Fitting a minibinder to a DUF3168 domain-containing protein

How do you grip a surface that offers little to hold? This site, on a DUF3168 domain-containing protein from Sphingomonadaceae, centers on an alanine-rich helix bordered by strands, loops and acidic side chains. A binder must cover shallow, greasy ground while accommodating the polar groups around it. All structures and effects here are expectations from a structure prediction model, and real binding may differ.

Target sequence: MSAIHAAALDAQFNAPGSAAADYDDGLSVLPIRVILSQPDVLAGAGQQIVTATMIIDMRRSEVPSPAHSAVVRVGERDADGVLNVSASYQLVDEPLSDVEGLTWSCGAELIAP

Starting minibinder: SAEQEALVREFYSGLAAKPPEAYRSGRARRKIAREFFDFLEENGVDEDDAEELAEYMLRFLEKLARR

Structure prediction before any mutation:
Amino acid sequence: MSAIHAAALDAQFNAPGSAAADYDDGLSVLPIRVILSQPDVLAGAGQQIVTATMIIDMRRSEVPSPAHSAVVRVGERDADGVLNVSASYQLVDEPLSDVEGLTWSCGAELIAP
Amino acid sequence: SAEQEALVREFYSGLAAKPPEAYRSGRARRKIAREFFDFLEENGVDEDDAEELAEYMLRFLEKLARR
């Protein structure tokens, strides 16, 4: 991966519109950056069953191998590094790698408060 | 180069300041990707790399549109 491509990846995950999160696989909690988006409804227009309500993108450099049923708590960090959680998600389905092998796109379901 | 990397980060920062409507349509997103391509070439990034980075930008804009 070129240095310019690495800069673009970093910029995406730190841009306004991305979010702070804690990735919790039950063994450790990792502070990461994520991008949230809705699943592509047109891709599922056939007889497909769409179970995920959200897609969570995360960088492989931060989460090398997303665990089945891991919890991602999304929010904002204060000046002390404490995450002010606004929503929590449980990862579902198999993580999908991008073409470049740099990010994971994970289906996720909102965990009721 | 470090200068090119900084310019890339700056371009992405400017995108995040835009309202969601700015990239809602496919036409608007492709226009922004073309602007990024031109920007990269003007700053010494070769055509193949600029094309690859512009496609990468377009995928990012699609994610922003679906937030």
């Amino acid at each position: 991966m070129s240095a310019i491509h690495a800069a673009a990846l970093d910029a995406q995950f730190n841009a306004p519109g991305s979010a702070a999160a804690d990735y919790d696989d039950g063994l450790s909690v990792l502070p990461i950056r994520v991008i949230l988006s809705q699943p592509d409804v047109l891709a599922g227009a056939g007889q497909q069953i769409v179970t995920a309500t959200m897609i969570i993108d995360m960088r492989r450099s931060e989460v090398p191998s997303p665990a089945h049923s891991a919890v991602v708590r999304v929010g904002e960090r204060d000046a002390d590094g404490v995450l002010n959680v606004s929503a929590s998600y449980q990862l579902v389905d198999e993580p999908l790698s991008d073409v470049e092998g740099l990010t994971w796109s994970c289906g996720a379901e909102l965990i009721a408060p | 180069s470090a200068e090119q990397e900084a310019l890339v980060r700056e371009f992405y920062s400017g995108l995040a300041a835009k309202p969601p409507e700015a990239y809602r349509s496919g036409r608007a997103r492709r226009k922004i990707a073309r602007e990024f391509f031109d920007f990269l070439e003007e700053n010494g990034v070769d055509e193949d790399d600029a094309e690859e980075l512009a496609e990468y930008m377009l995928r990012f804009l699609e994610k922003l549109a679906r937030r």

The 67-residue binder meets the site mainly with its first and fourth helices. Each mutant is made from, and compared with, the current lead, which at first is the starting design.

1. Is F60->L a gain or a loss for binding? A large loss, the model predicts. In the binder's fourth helix, F60 rests against both Q12 on the target's helix and I35 on a target strand. Leucine keeps Q12 but loses I35, suggesting that the broad ring spans a gap the smaller side chain cannot. The starting design remains the lead.

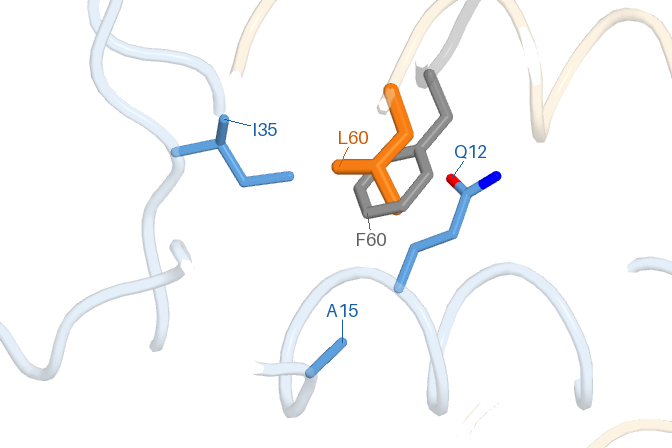
F60->L near target Q12, A15 and I35, with the old side chain gray, the new one orange and target residues blue. In every panel, a dashed line is a polar contact in that particular model; the text counts only contacts that most of the models share.

2. How do Q4->E, Y12->F and E41->D together change affinity? They probably lower it sharply. In the binder's first helix, phenylalanine lacks the tyrosine's hydrogen bond to target Q12 and loses touch with target A8. Binder position 4 still meets target I4, while position 41, in the third helix, makes no lasting contact either way. This mutant cannot assign the blame, and all three swaps are dropped.

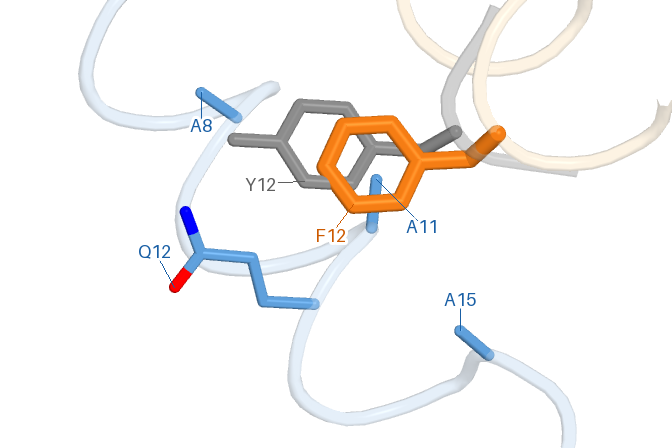
Y12->F with target A8, A11, Q12 and A15.

3. Does R67->Q damage the interface? No, it is predicted to benefit binding. At the binder's tip, arginine simply lies against target G17. Glutamine keeps that contact and hydrogen-bonds to the backbone of target G17 and L36. Its shorter, neutral side chain appears well suited to these exposed backbone groups. This mutant becomes the current lead.

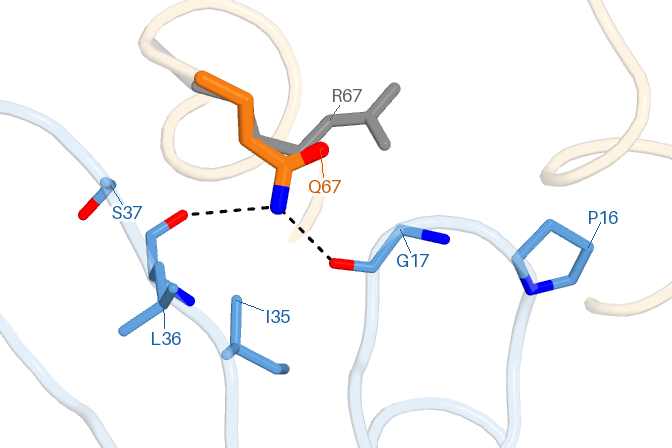
R67->Q with target P16, G17, I35, L36 and S37.

4. Do A16->N, D46->S and Y56->T hurt or help? The prediction is that they help. In the fourth helix, threonine gives up the tyrosine's packing against target A8, L9 and Q12, but a backbone hydrogen bond forms with Q12, and binder E52 gains a hydrogen bond to target H5. Binder position 16 still touches target P16, and loop position 46 has no stable contact. Removing the ring may let the helix settle differently, though no single swap can be credited. All three are carried forward.

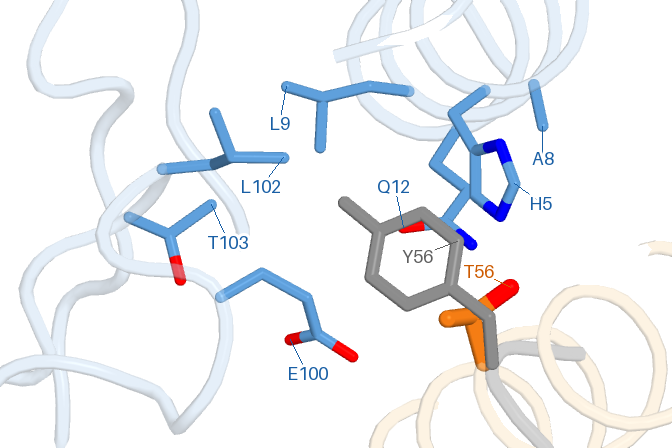
Y56->T among target H5, A8, L9, Q12, E100, L102 and T103.

5. Are R9->K, Y12->H and R66->E a gain or a loss? Seemingly neither; the model calls it a wash. Binder positions 9 and 66 lose their salt bridges to target D10 and D40, although 66 keeps its backbone hydrogen bond to target Q38. Histidine at 12 preserves the hydrogen bond to target Q12. Binder R59 gains a salt bridge to target D98, which may offset the losses. The lead is unchanged.

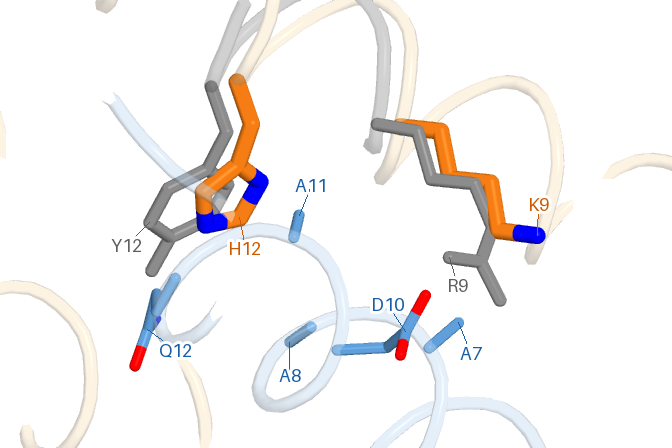
Y12->H and R9->K beside target A7, A8, D10, A11 and Q12.

6. What do Y12->F, M57->Q and Q67->R do to affinity? They are expected to lower it greatly. Binder position 12 keeps its packing but loses the hydrogen bond to target Q12, and position 57 only grazes that residue, before and after. Arginine at 67 forfeits the bonds to the backbone of target G17 and L36. Undoing the swap from mutant 3 plausibly explains part of the drop. None of these is kept.

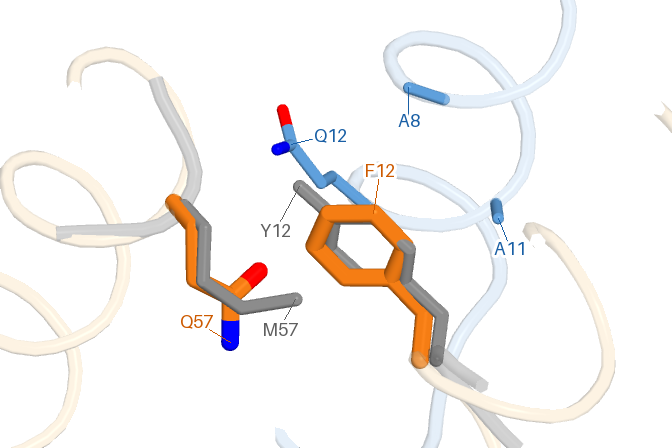
Y12->F and M57->Q near target A8, A11 and Q12.

7. Do E5->A, N16->V and L53->A damage the interface? Yes, binding likely suffers badly. Binder E5 had covered target A3, I4 and A7, and binder L53 had covered target I4 and H5. The alanines hardly reach the target, while valine at 16 adds contact with target A15. Uncovering the start of the target's helix is a plausible cause, though the swaps are not separated. The lead stands.

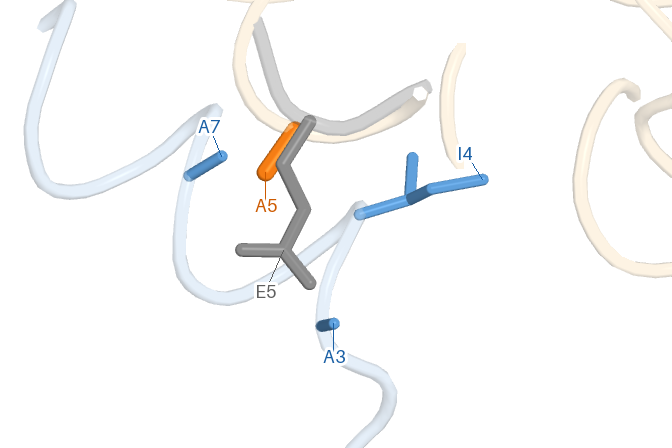
E5->A facing target A3, I4 and A7.

8. Does N16->F hurt or help? Neither, by the prediction. From the binder's first helix, the ring reaches target A11 and A15 as well as the P16 that asparagine already touches. The extra contact brings no evident benefit, perhaps because it lies at the edge of the interface. N16 stays.

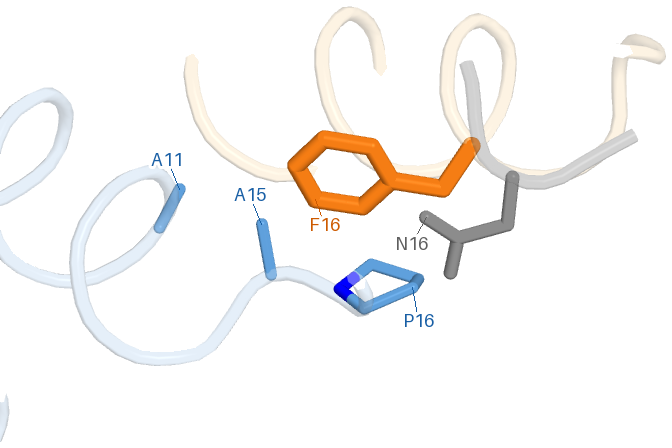
N16->F with target A11, A15 and P16.

9. Is V8->F a gain or a loss? A heavy loss in the model. Binder V8, in the first helix, sits against target A8, and the ring spreads over target I4 and A7 too. However, binder E5 loses target A3, and binder R9 loses its packing with target A7 and D10. The bulk seems to wedge apart closely fitted helices, so valine is retained.

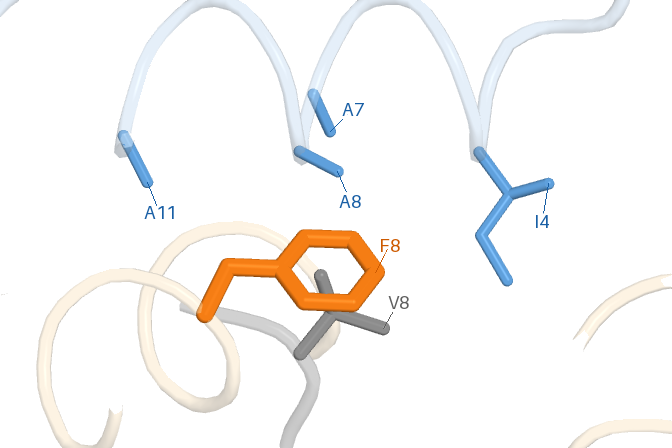
V8->F against target I4, A7, A8 and A11.

10. How does L64->Y change affinity? It probably lowers it a great deal. Near the end of the binder's fourth helix, leucine and tyrosine both merely brush target G17. The contacts do not explain the drop, though a large, rigid ring may be awkward to house here. The lead keeps L64.

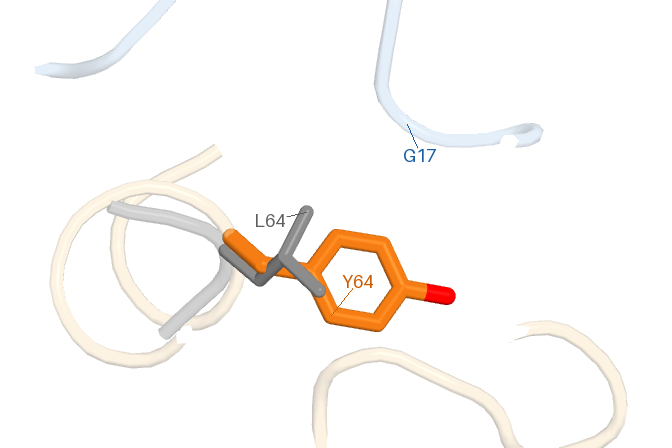
L64->Y beside target G17.

11. Does Y12->F alone damage the interface? No, predicted binding holds about level. The ring still covers target A8, A11 and Q12, although the hydrogen bond to Q12 disappears, as does binder R9's salt bridge to target D10. The hydroxyl thus seems dispensable here, so the drops in mutants 2 and 6 probably involve their other swaps. With nothing gained, Y12 stays.

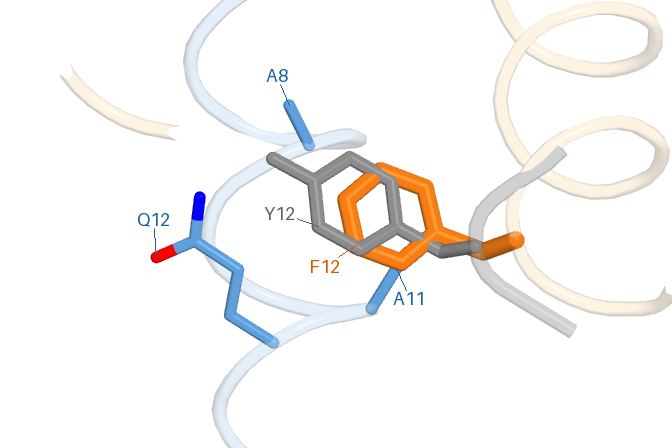
Y12->F with target A8, A11 and Q12.

12. Do V8->F, D49->R and F60->E hurt or help? They are predicted to hurt severely. The model cannot place this mutant on the target reliably, so its contacts are unknown. It repeats the bulky swap at binder position 8, reverses the charge facing target H5, and replaces the ring beside target I35 with an acid. Any of these could contribute, and all are discarded.

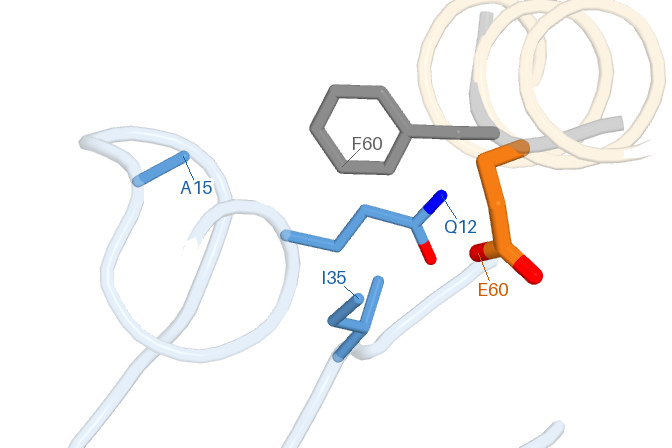
F60->E, laid onto the earlier design's pose, with target Q12, A15 and I35.

13. Is T56->M a gain or a loss? A gain, according to the model. Methionine keeps the backbone hydrogen bond to target Q12 and extends from the fourth helix to target L9, E100 and L102. Binder F60 also picks up target A15. A flexible, greasy chain seems to reach leucines that threonine cannot, without the rigid bulk of the original tyrosine. This mutant becomes the current lead.

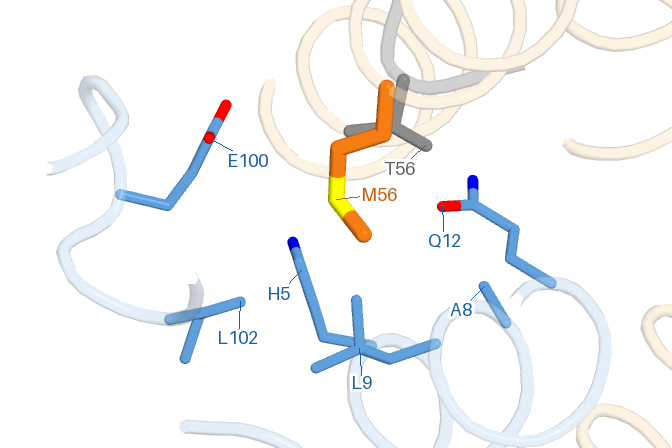
T56->M among target H5, A8, L9, Q12, E100 and L102.

14. How does N16->F change affinity now that binder M56 is present? It probably leaves it unchanged. The ring again adds target A11 and A15 to the contact with P16. The same result in two backgrounds suggests that extra coverage here counts for little, and N16 remains.

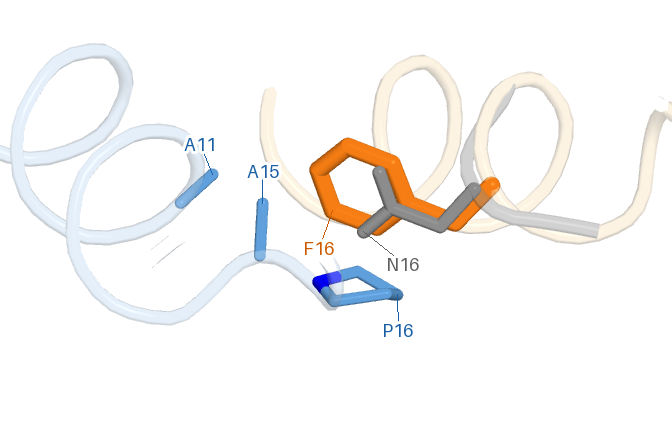
N16->F beside target A11, A15 and P16.

15. Does L64->M damage the interface? No, binding is expected to stay about the same. Methionine lies against target G17 just as leucine does, so a nonaromatic, greasy side chain of similar size appears acceptable. The lead is unchanged.

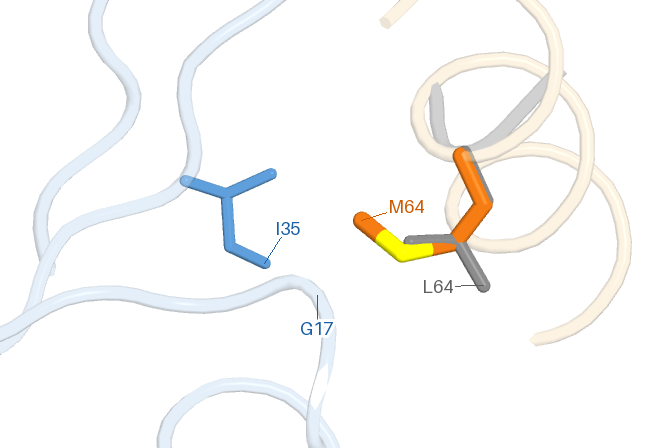
L64->M near target G17 and I35.

16. Do D49->A, L64->F and R66->S hurt or help? They hurt, in the prediction. Alanine at binder position 49 scarcely reaches target H5. Serine at 66 loses the hydrogen bonds to target Q38 and P39 and the salt bridge to target D40. The ring at 64 gains target A15 and I35, but binder F60 loses I35, hinting that the rings compete. The causes cannot be separated, and these swaps are left behind.

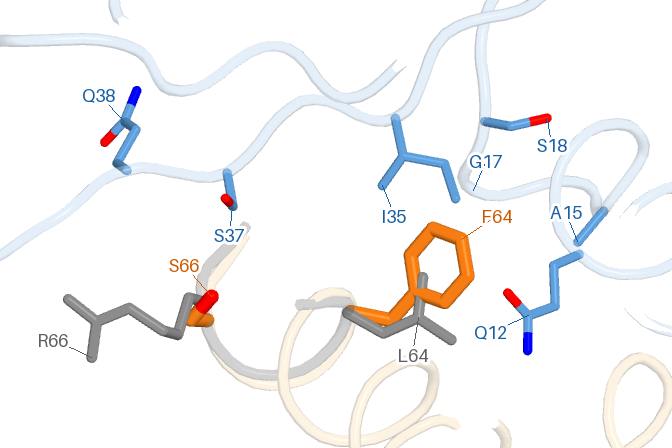
R66->S and L64->F with target Q12, A15, G17, S18, I35, S37 and Q38.

The best design overall is mutant 13, which differs from the start by A16->N, D46->S, Y56->M and R67->Q. It is predicted to bind far better than the start, with a confidently modelled interface.

Final minibinder: SAEQEALVREFYSGLNAKPPEAYRSGRARRKIAREFFDFLEENGVSEDDAEELAEMMLRFLEKLARQ

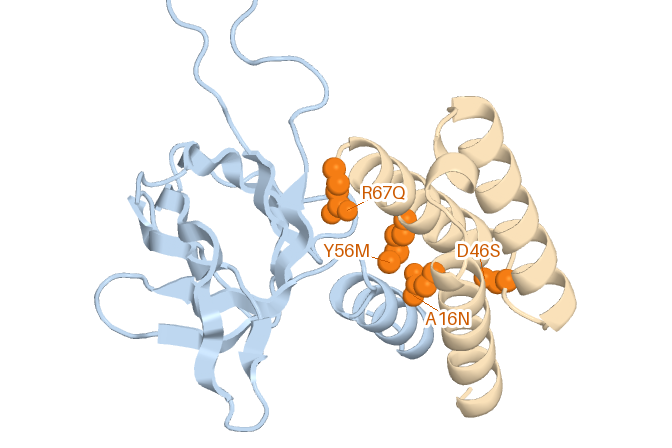
The final complex, with the target pale blue, the binder pale orange and the side chains that differ from the start as orange spheres.

So what does this target want? The predictions favor a binder with a compact side chain such as valine at position 8, against the target's alanines, and a ring at 12, whose hydroxyl seems optional. They favor phenylalanine at 60 to span target Q12 and I35, methionine at 56 to reach target L9 and L102, and glutamine at 67 to bond with the target's backbone. Leucine or methionine suits binder position 64, while 16 tolerates either asparagine or a ring.

On weaker evidence, from combined swaps, they favor keeping binder E5 and L53 over the start of the target's helix, and the backbone hydrogen bond from binder position 66 to target Q38. The salt bridges from binder R9 and R66 appear negotiable, and those from R59 and K63 go untested. The changes to avoid are bulky rings at binder positions 8 and 64, a smaller side chain at 60, and a return to arginine at 67.